Interviewer: The target is a PqqD family peptide modification chaperone from Bacteroidota: MVGFFQRRRILKNTSALDLIPIRIHEHIIADNGNVTILVPKFKNERFSRFFIPANRSKFISIFLDEPGTAVWLAMDGTKSVGTICKELSESLGEKIYPAEERVVKFLSGLYHNKHITFRQIE

The starting design is a 64-residue minibinder: MSKKEKKLEELKNNGIISEEQYIVYKILLSFAEYMPDEKMKVEVDGKIYTPEDLKKGKIPLLEQ

Predicted complex (target, then binder):
Amino acid sequence: MVGFFQRRRILKNTSALDLIPIRIHEHIIADNGNVTILVPKFKNERFSRFFIPANRSKFISIFLDEPGTAVWLAMDGTKSVGTICKELSESLGEKIYPAEERVVKFLSGLYHNKHITFRQIE
Amino acid sequence: MSKKEKKLEELKNNGIISEEQYIVYKILLSFAEYMPDEKMKVEVDGKIYTPEDLKKGKIPLLEQ
Repeated sequence: MVGFFQRRRILKNTSALDLIPIRIHEHIIADNGNVTILVPKFKNERFSRFFIPANRSKFISIFLDEPGTAVWLAMDGTKSVGTICKELSESLGEKIYPAEERVVKFLSGLYHNKHITFRQIE
Repeated sequence: MSKKEKKLEELKNNGIISEEQYIVYKILLSFAEYMPDEKMKVEVDGKIYTPEDLKKGKIPLLEQ
């Protein structure tokens, strides 16, 4: 794992479109075809066994809509943000327009809440 | 980082919202700020939260 200061320098010196986003949570595909992201309630799973009652879920579920699902699934660990924007513009058209603004904002939110990272800083 | 996120932290610290609600509302607020036209939901222990809960609940955060 890249340290705090090195991570900050890399992100400062790299265009957002050149970053390669990486999912760090598991997901399922709901019946409507949309992604549900499974966010652990605790970072340390050993603590979750001691603090979460057995009848309570270990996860917070984020139900994505159609554009959010497309972005999440496009993150295969190899595509840059720019490539993802291009592909989704072609497949979704107006549903994700303007794609660069919306994809970058969506990924920024995911990164801020620690749901993704980027290959350049992993 | 944002004024709205700082307000959420104040509500948690003052006991107005729970720690779990704080985590959920941060997720919802992040999406509302970054993808305002997207509809998404968050679920915890069978309870569904939406961005509209931020408006209807104890947190008047989406008017700015």

Where do they meet?

Designer: The binder's second helix lies across target Ile60, Ile62 and the helix bearing Gly109 and Asn113. A binder loop passes target Asp65, Arg102 and Phe106, then a strand pairs with target Ser61 and Phe63. All structures and outcomes here are computed predictions, not measurements.

Interviewer: Does mutating the binder's serine 30 to glutamate favour binding or disfavour it?

Designer: The prediction disfavours it, so the start remains our baseline. Serine hydrogen-bonds to target Asn113, whereas glutamate only rests against His112 and Asn113, and binder Glu5 loses its bond to target His112. A larger, charged residue probably fits poorly here.

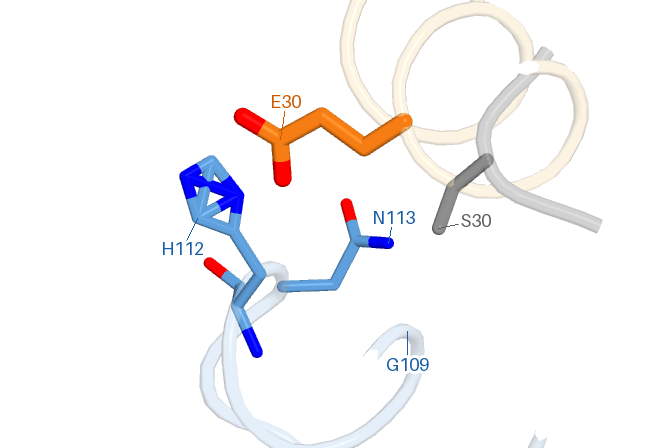
Serine 30 (gray) to glutamate (orange), with target Gly109, His112 and Asn113 (blue). Here and below, any dashes link polar atoms that lie close in one sampled model; only those that persist from model to model count as bonds in the text.

Interviewer: Characterise isoleucine 27 to histidine with methionine 40 to valine.

Designer: Predicted binding is unchanged. Position 27 trades target Ile62 for Asn113 and a hydrogen bond to His115. Val40 reaches target Leu64, where methionine only grazed Ile62 and Phe63. Ties leave the baseline in place.

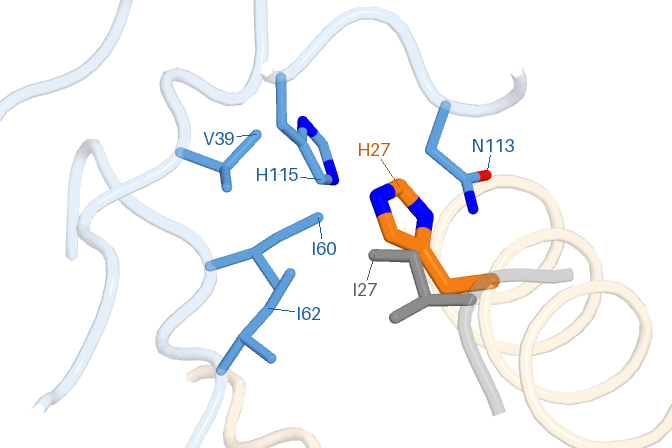
Isoleucine 27 to histidine, with target Ile62, Asn113 and His115.

Interviewer: Would the serine 30 to alanine mutant outcompete the baseline?

Designer: Plausibly not; they are modelled as evenly matched. The side-chain bond to target Asn113 goes, but binder Lys26 forms one through its backbone, perhaps compensating.

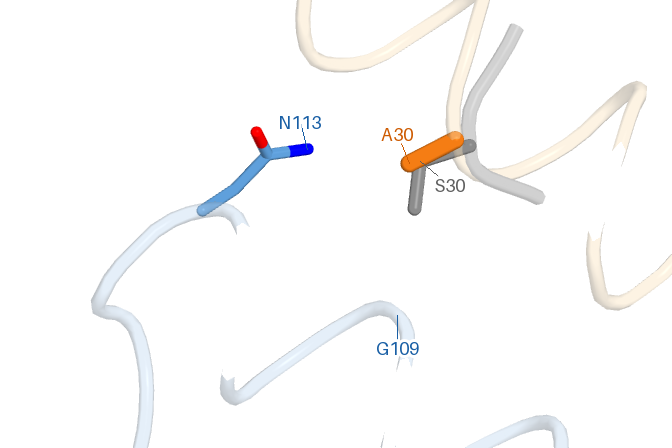
Serine 30 to alanine, with target Gly109 and Asn113.

Interviewer: Does lysine 39 to arginine favour binding or disfavour it?

Designer: Neither, the prediction suggests. Lysine's backbone bond to target Asp65 disappears and arginine only skims the surface, so that bond seems dispensable.

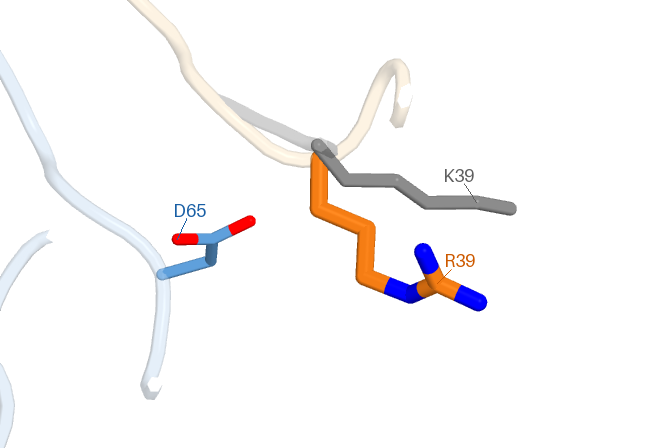
Lysine 39 to arginine, with target Asp65.

Interviewer: Characterise methionine 40 to valine with glutamate 43 to lysine.

Designer: Computed binding is unchanged. Position 40 remains peripheral. Position 43 still touches target Phe63 and pairs with Ser61 backbone to backbone, which may explain why reversing its charge is tolerated.

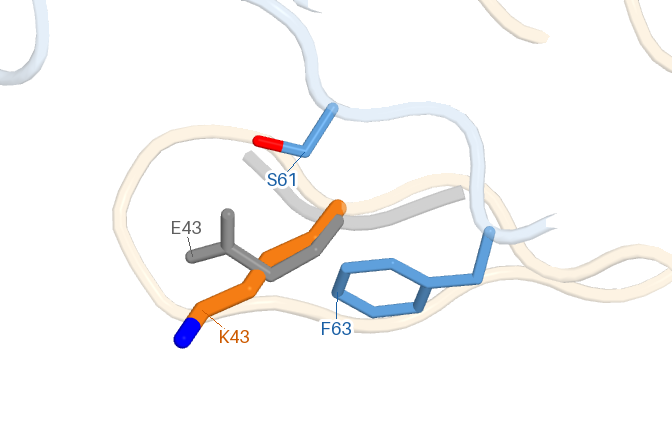
Glutamate 43 to lysine, with target Ser61 and Phe63.

Interviewer: Would methionine 35 to alanine outcompete the baseline?

Designer: Yes, it is predicted to, and it becomes the new baseline. Methionine leans on target Phe106, while alanine hardly reaches it. The contacts don't explain the gain.

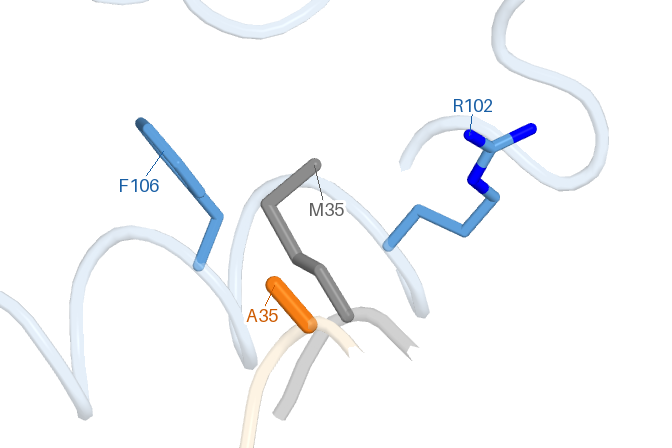
Methionine 35 to alanine, with target Arg102 and Phe106.

Interviewer: Does glutamate 38 to phenylalanine favour binding or disfavour it?

Designer: It favours predicted binding and is carried forward. Glutamate forms a salt bridge with target Arg102 but sits near the similarly charged Asp65. Phenylalanine nestles among target Pro67, Gly68, Ile96, Arg102 and Phe106. Binder Ala35 now meets that Phe106 too, and binder Asp37 gains a backbone bond to target Arg102. Filling a largely hydrophobic pocket and removing repulsion probably outweigh the lost bridge.

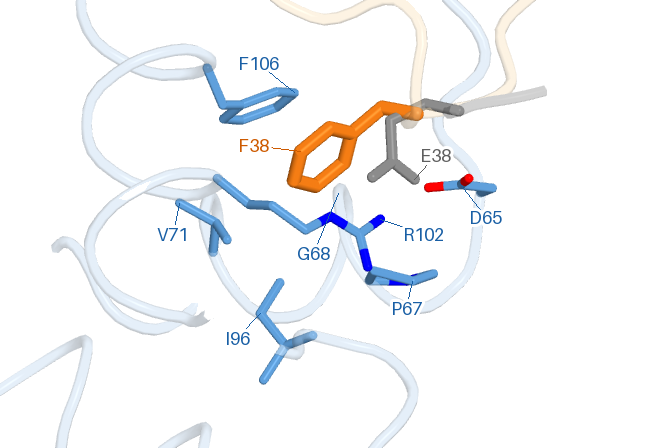
Glutamate 38 to phenylalanine, with target Asp65, Pro67, Ile96, Arg102 and Phe106.

Interviewer: Characterise isoleucine 23 to methionine with serine 30 to alanine.

Designer: Modelled binding improves, and both join the baseline. Methionine keeps the contact with target Ile60 and extends to Lys41, while alanine gives up hydrogen bonds to target Gly109 and Asn113. The longer reach may help, but alanine's earlier tie was on a different baseline, so the credit belongs to the pair.

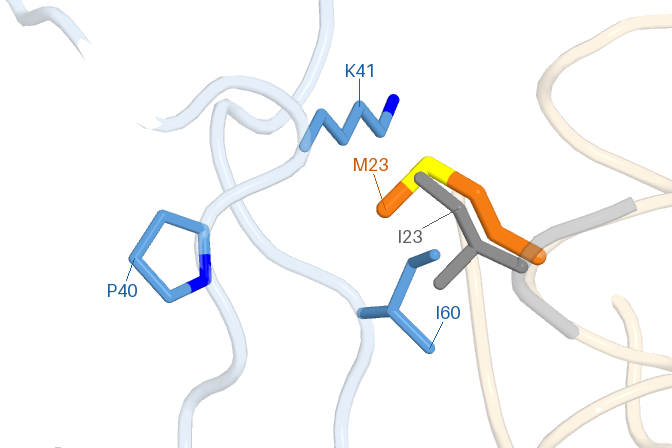
Isoleucine 23 to methionine, with target Pro40, Lys41 and Ile60.

Interviewer: Would glutamate 5 to phenylalanine outcompete this baseline?

Designer: Probably not; the predictions are level. The ring keeps glutamate's contact with target His112 without its hydrogen bond, and binder Ala30 settles against target Gly109.

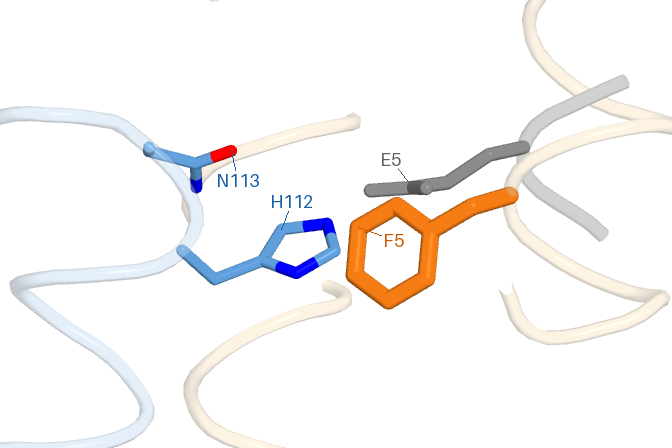
Glutamate 5 to phenylalanine, with target His112 and Asn113.

Interviewer: Does glutamate 5 to aspartate help binding or hinder it?

Designer: Neither, as modelled. The shorter acid keeps the hydrogen bond to target His112 but loses the snug contact. Apparently neither interaction is decisive alone.

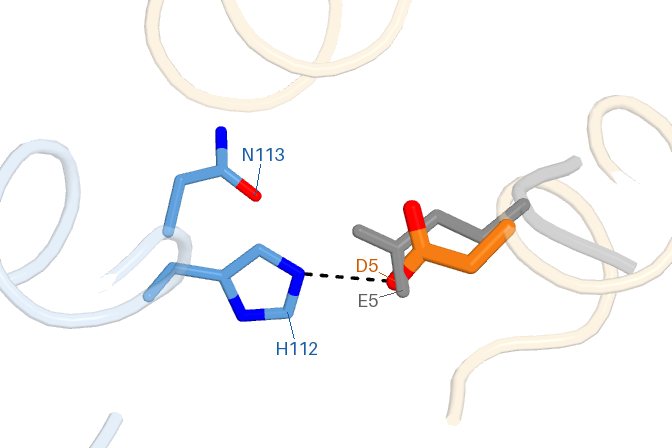
Glutamate 5 to aspartate, with target His112 and Asn113.

Interviewer: Characterise glutamate 20 to aspartate with tyrosine 34 to glutamate.

Designer: Expected binding is unchanged. Position 20 keeps its salt bridge to target Lys41 but loses Arg56. Position 34 stays against target Ser108 and Gly109 but lets go of His112. Binder Phe31 also slips from target Ile62 and Leu64 toward Gly109.

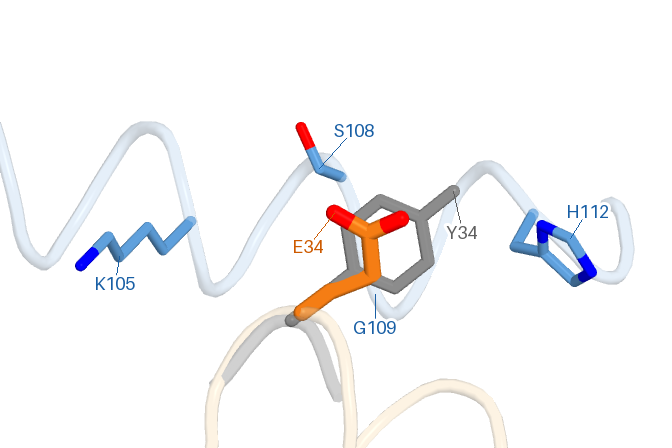
Tyrosine 34 to glutamate, with target Ser108, Gly109 and His112.

Interviewer: Would glutamate 20 to aspartate alone outcompete the baseline?

Designer: Plausibly not; a tie is predicted. Again the bridge to target Lys41 survives and the one to Arg56 goes, suggesting this position needn't reach both.

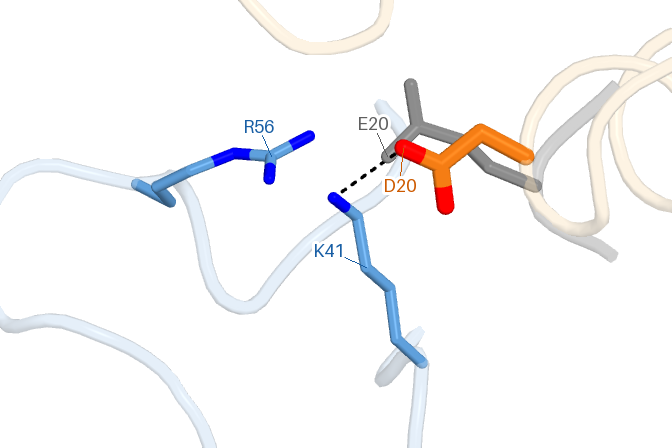
Glutamate 20 to aspartate, with target Lys41 and Arg56.

Interviewer: Does lysine 39 to proline favour binding or disfavour it?

Designer: Neither, by prediction. Proline, which has no backbone amide hydrogen to donate, loses lysine's hydrogen bonds with target Asp65 but still touches it. As with arginine, that bonding looks expendable.

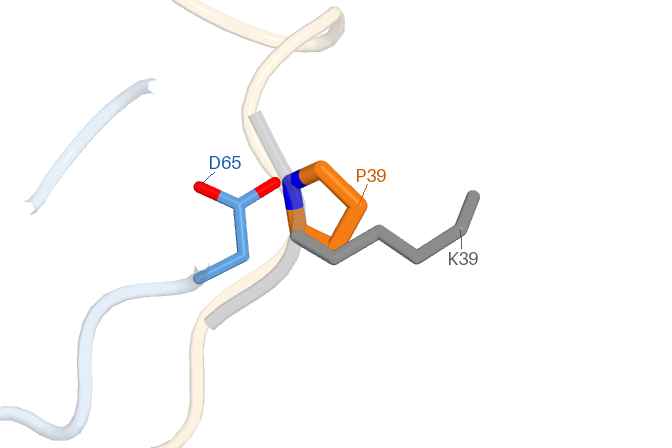
Lysine 39 to proline, with target Asp65.

Interviewer: Characterise glutamate 20 to aspartate with glutamine 21 to glutamate.

Designer: Predicted binding stays about the same. Asp20 again holds target Lys41 without Arg56, and position 21 makes no lasting target contact either way, so its added charge seems to find no partner.

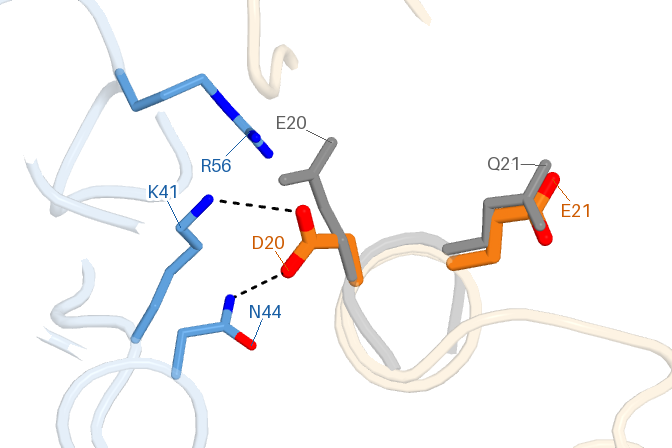
Glutamate 20 to aspartate and glutamine 21 to glutamate, with target Lys41, Asn44 and Arg56.

Interviewer: Would tyrosine 34 to isoleucine outcompete the baseline?

Designer: No, it is expected to lose, so tyrosine stays. Tyrosine covers target Ser108 and Gly109 and hydrogen-bonds to His112; isoleucine shifts to Lys105 and Phe106. The mutant carrying Glu34 also loses target His112 yet ties, so leaving Ser108 and Gly109, or isoleucine's branched shape, is the likelier cause.

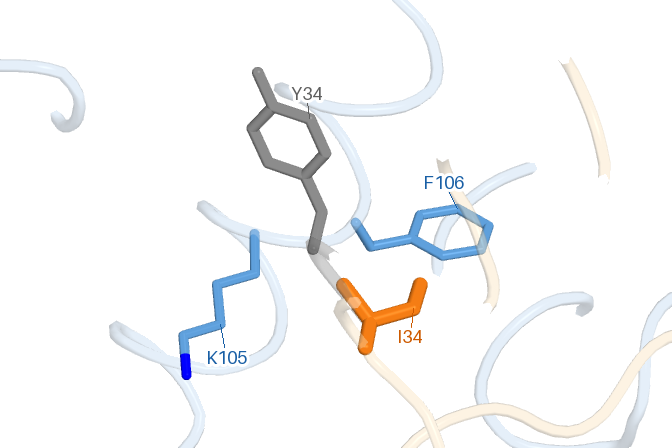
Tyrosine 34 to isoleucine, with the old binder overlaid on the new pose, beside target Lys105 and Phe106.

Interviewer: Does methionine 23 to lysine favour binding or disfavour it?

Designer: Neither, as computed, so methionine stays. Lysine preserves the contact with target Ile60 and hydrogen-bonds to the backbone of Lys41 instead of resting against that residue. Its long carbon chain may stand in for methionine's.

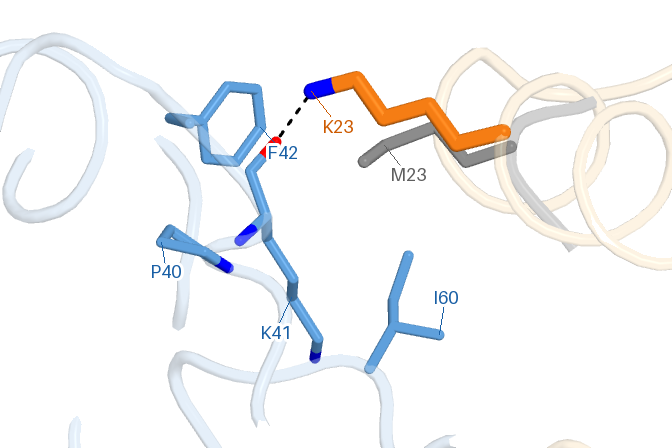
Methionine 23 to lysine, with target Lys41 and Ile60.

Interviewer: Which design is best overall?

Designer: The one combining isoleucine 23 to methionine, serine 30 to alanine, methionine 35 to alanine and glutamate 38 to phenylalanine. It is predicted to be far better than the start, with a confidently modelled interface: MSKKEKKLEELKNNGIISEEQYMVYKILLAFAEYAPDFKMKVEVDGKIYTPEDLKKGKIPLLEQ

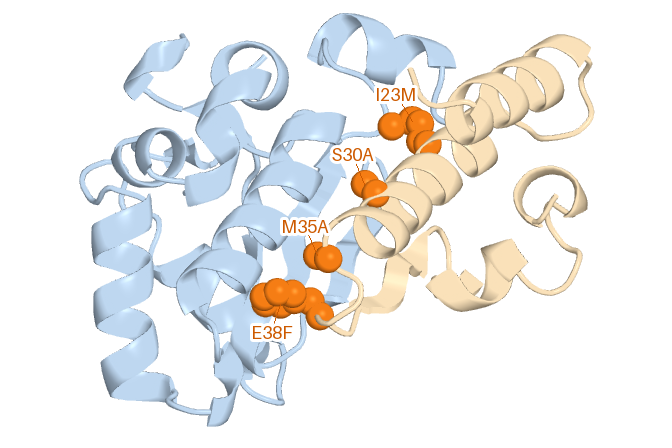
The final complex, with the target pale blue, the binder pale orange and the mutated side chains as orange spheres.

Interviewer: What does this target want from a binder?

Designer: The predictions favour phenylalanine at binder position 38, in the pocket by target Pro67, Ile96 and Phe106, and a small residue at 35. They also favour a long side chain at 23 paired with alanine at 30.

Hydrophobic binder residues Val24, Ile27 and Phe31 cover the target's Ile60, Ile62 and Leu110 surface. Binder Lys41 and Glu43 pair through their backbones with the target strand, while the acidic binder residues Glu20 and Asp45 meet target Lys41 and Arg56.

Binder positions 5, 20, 39 and 43 tolerate the substitutions tried without gaining from them. The predictions argue against glutamate at 30 and isoleucine at 34, where a side chain lying over target Ser108 and Gly109 seems preferable.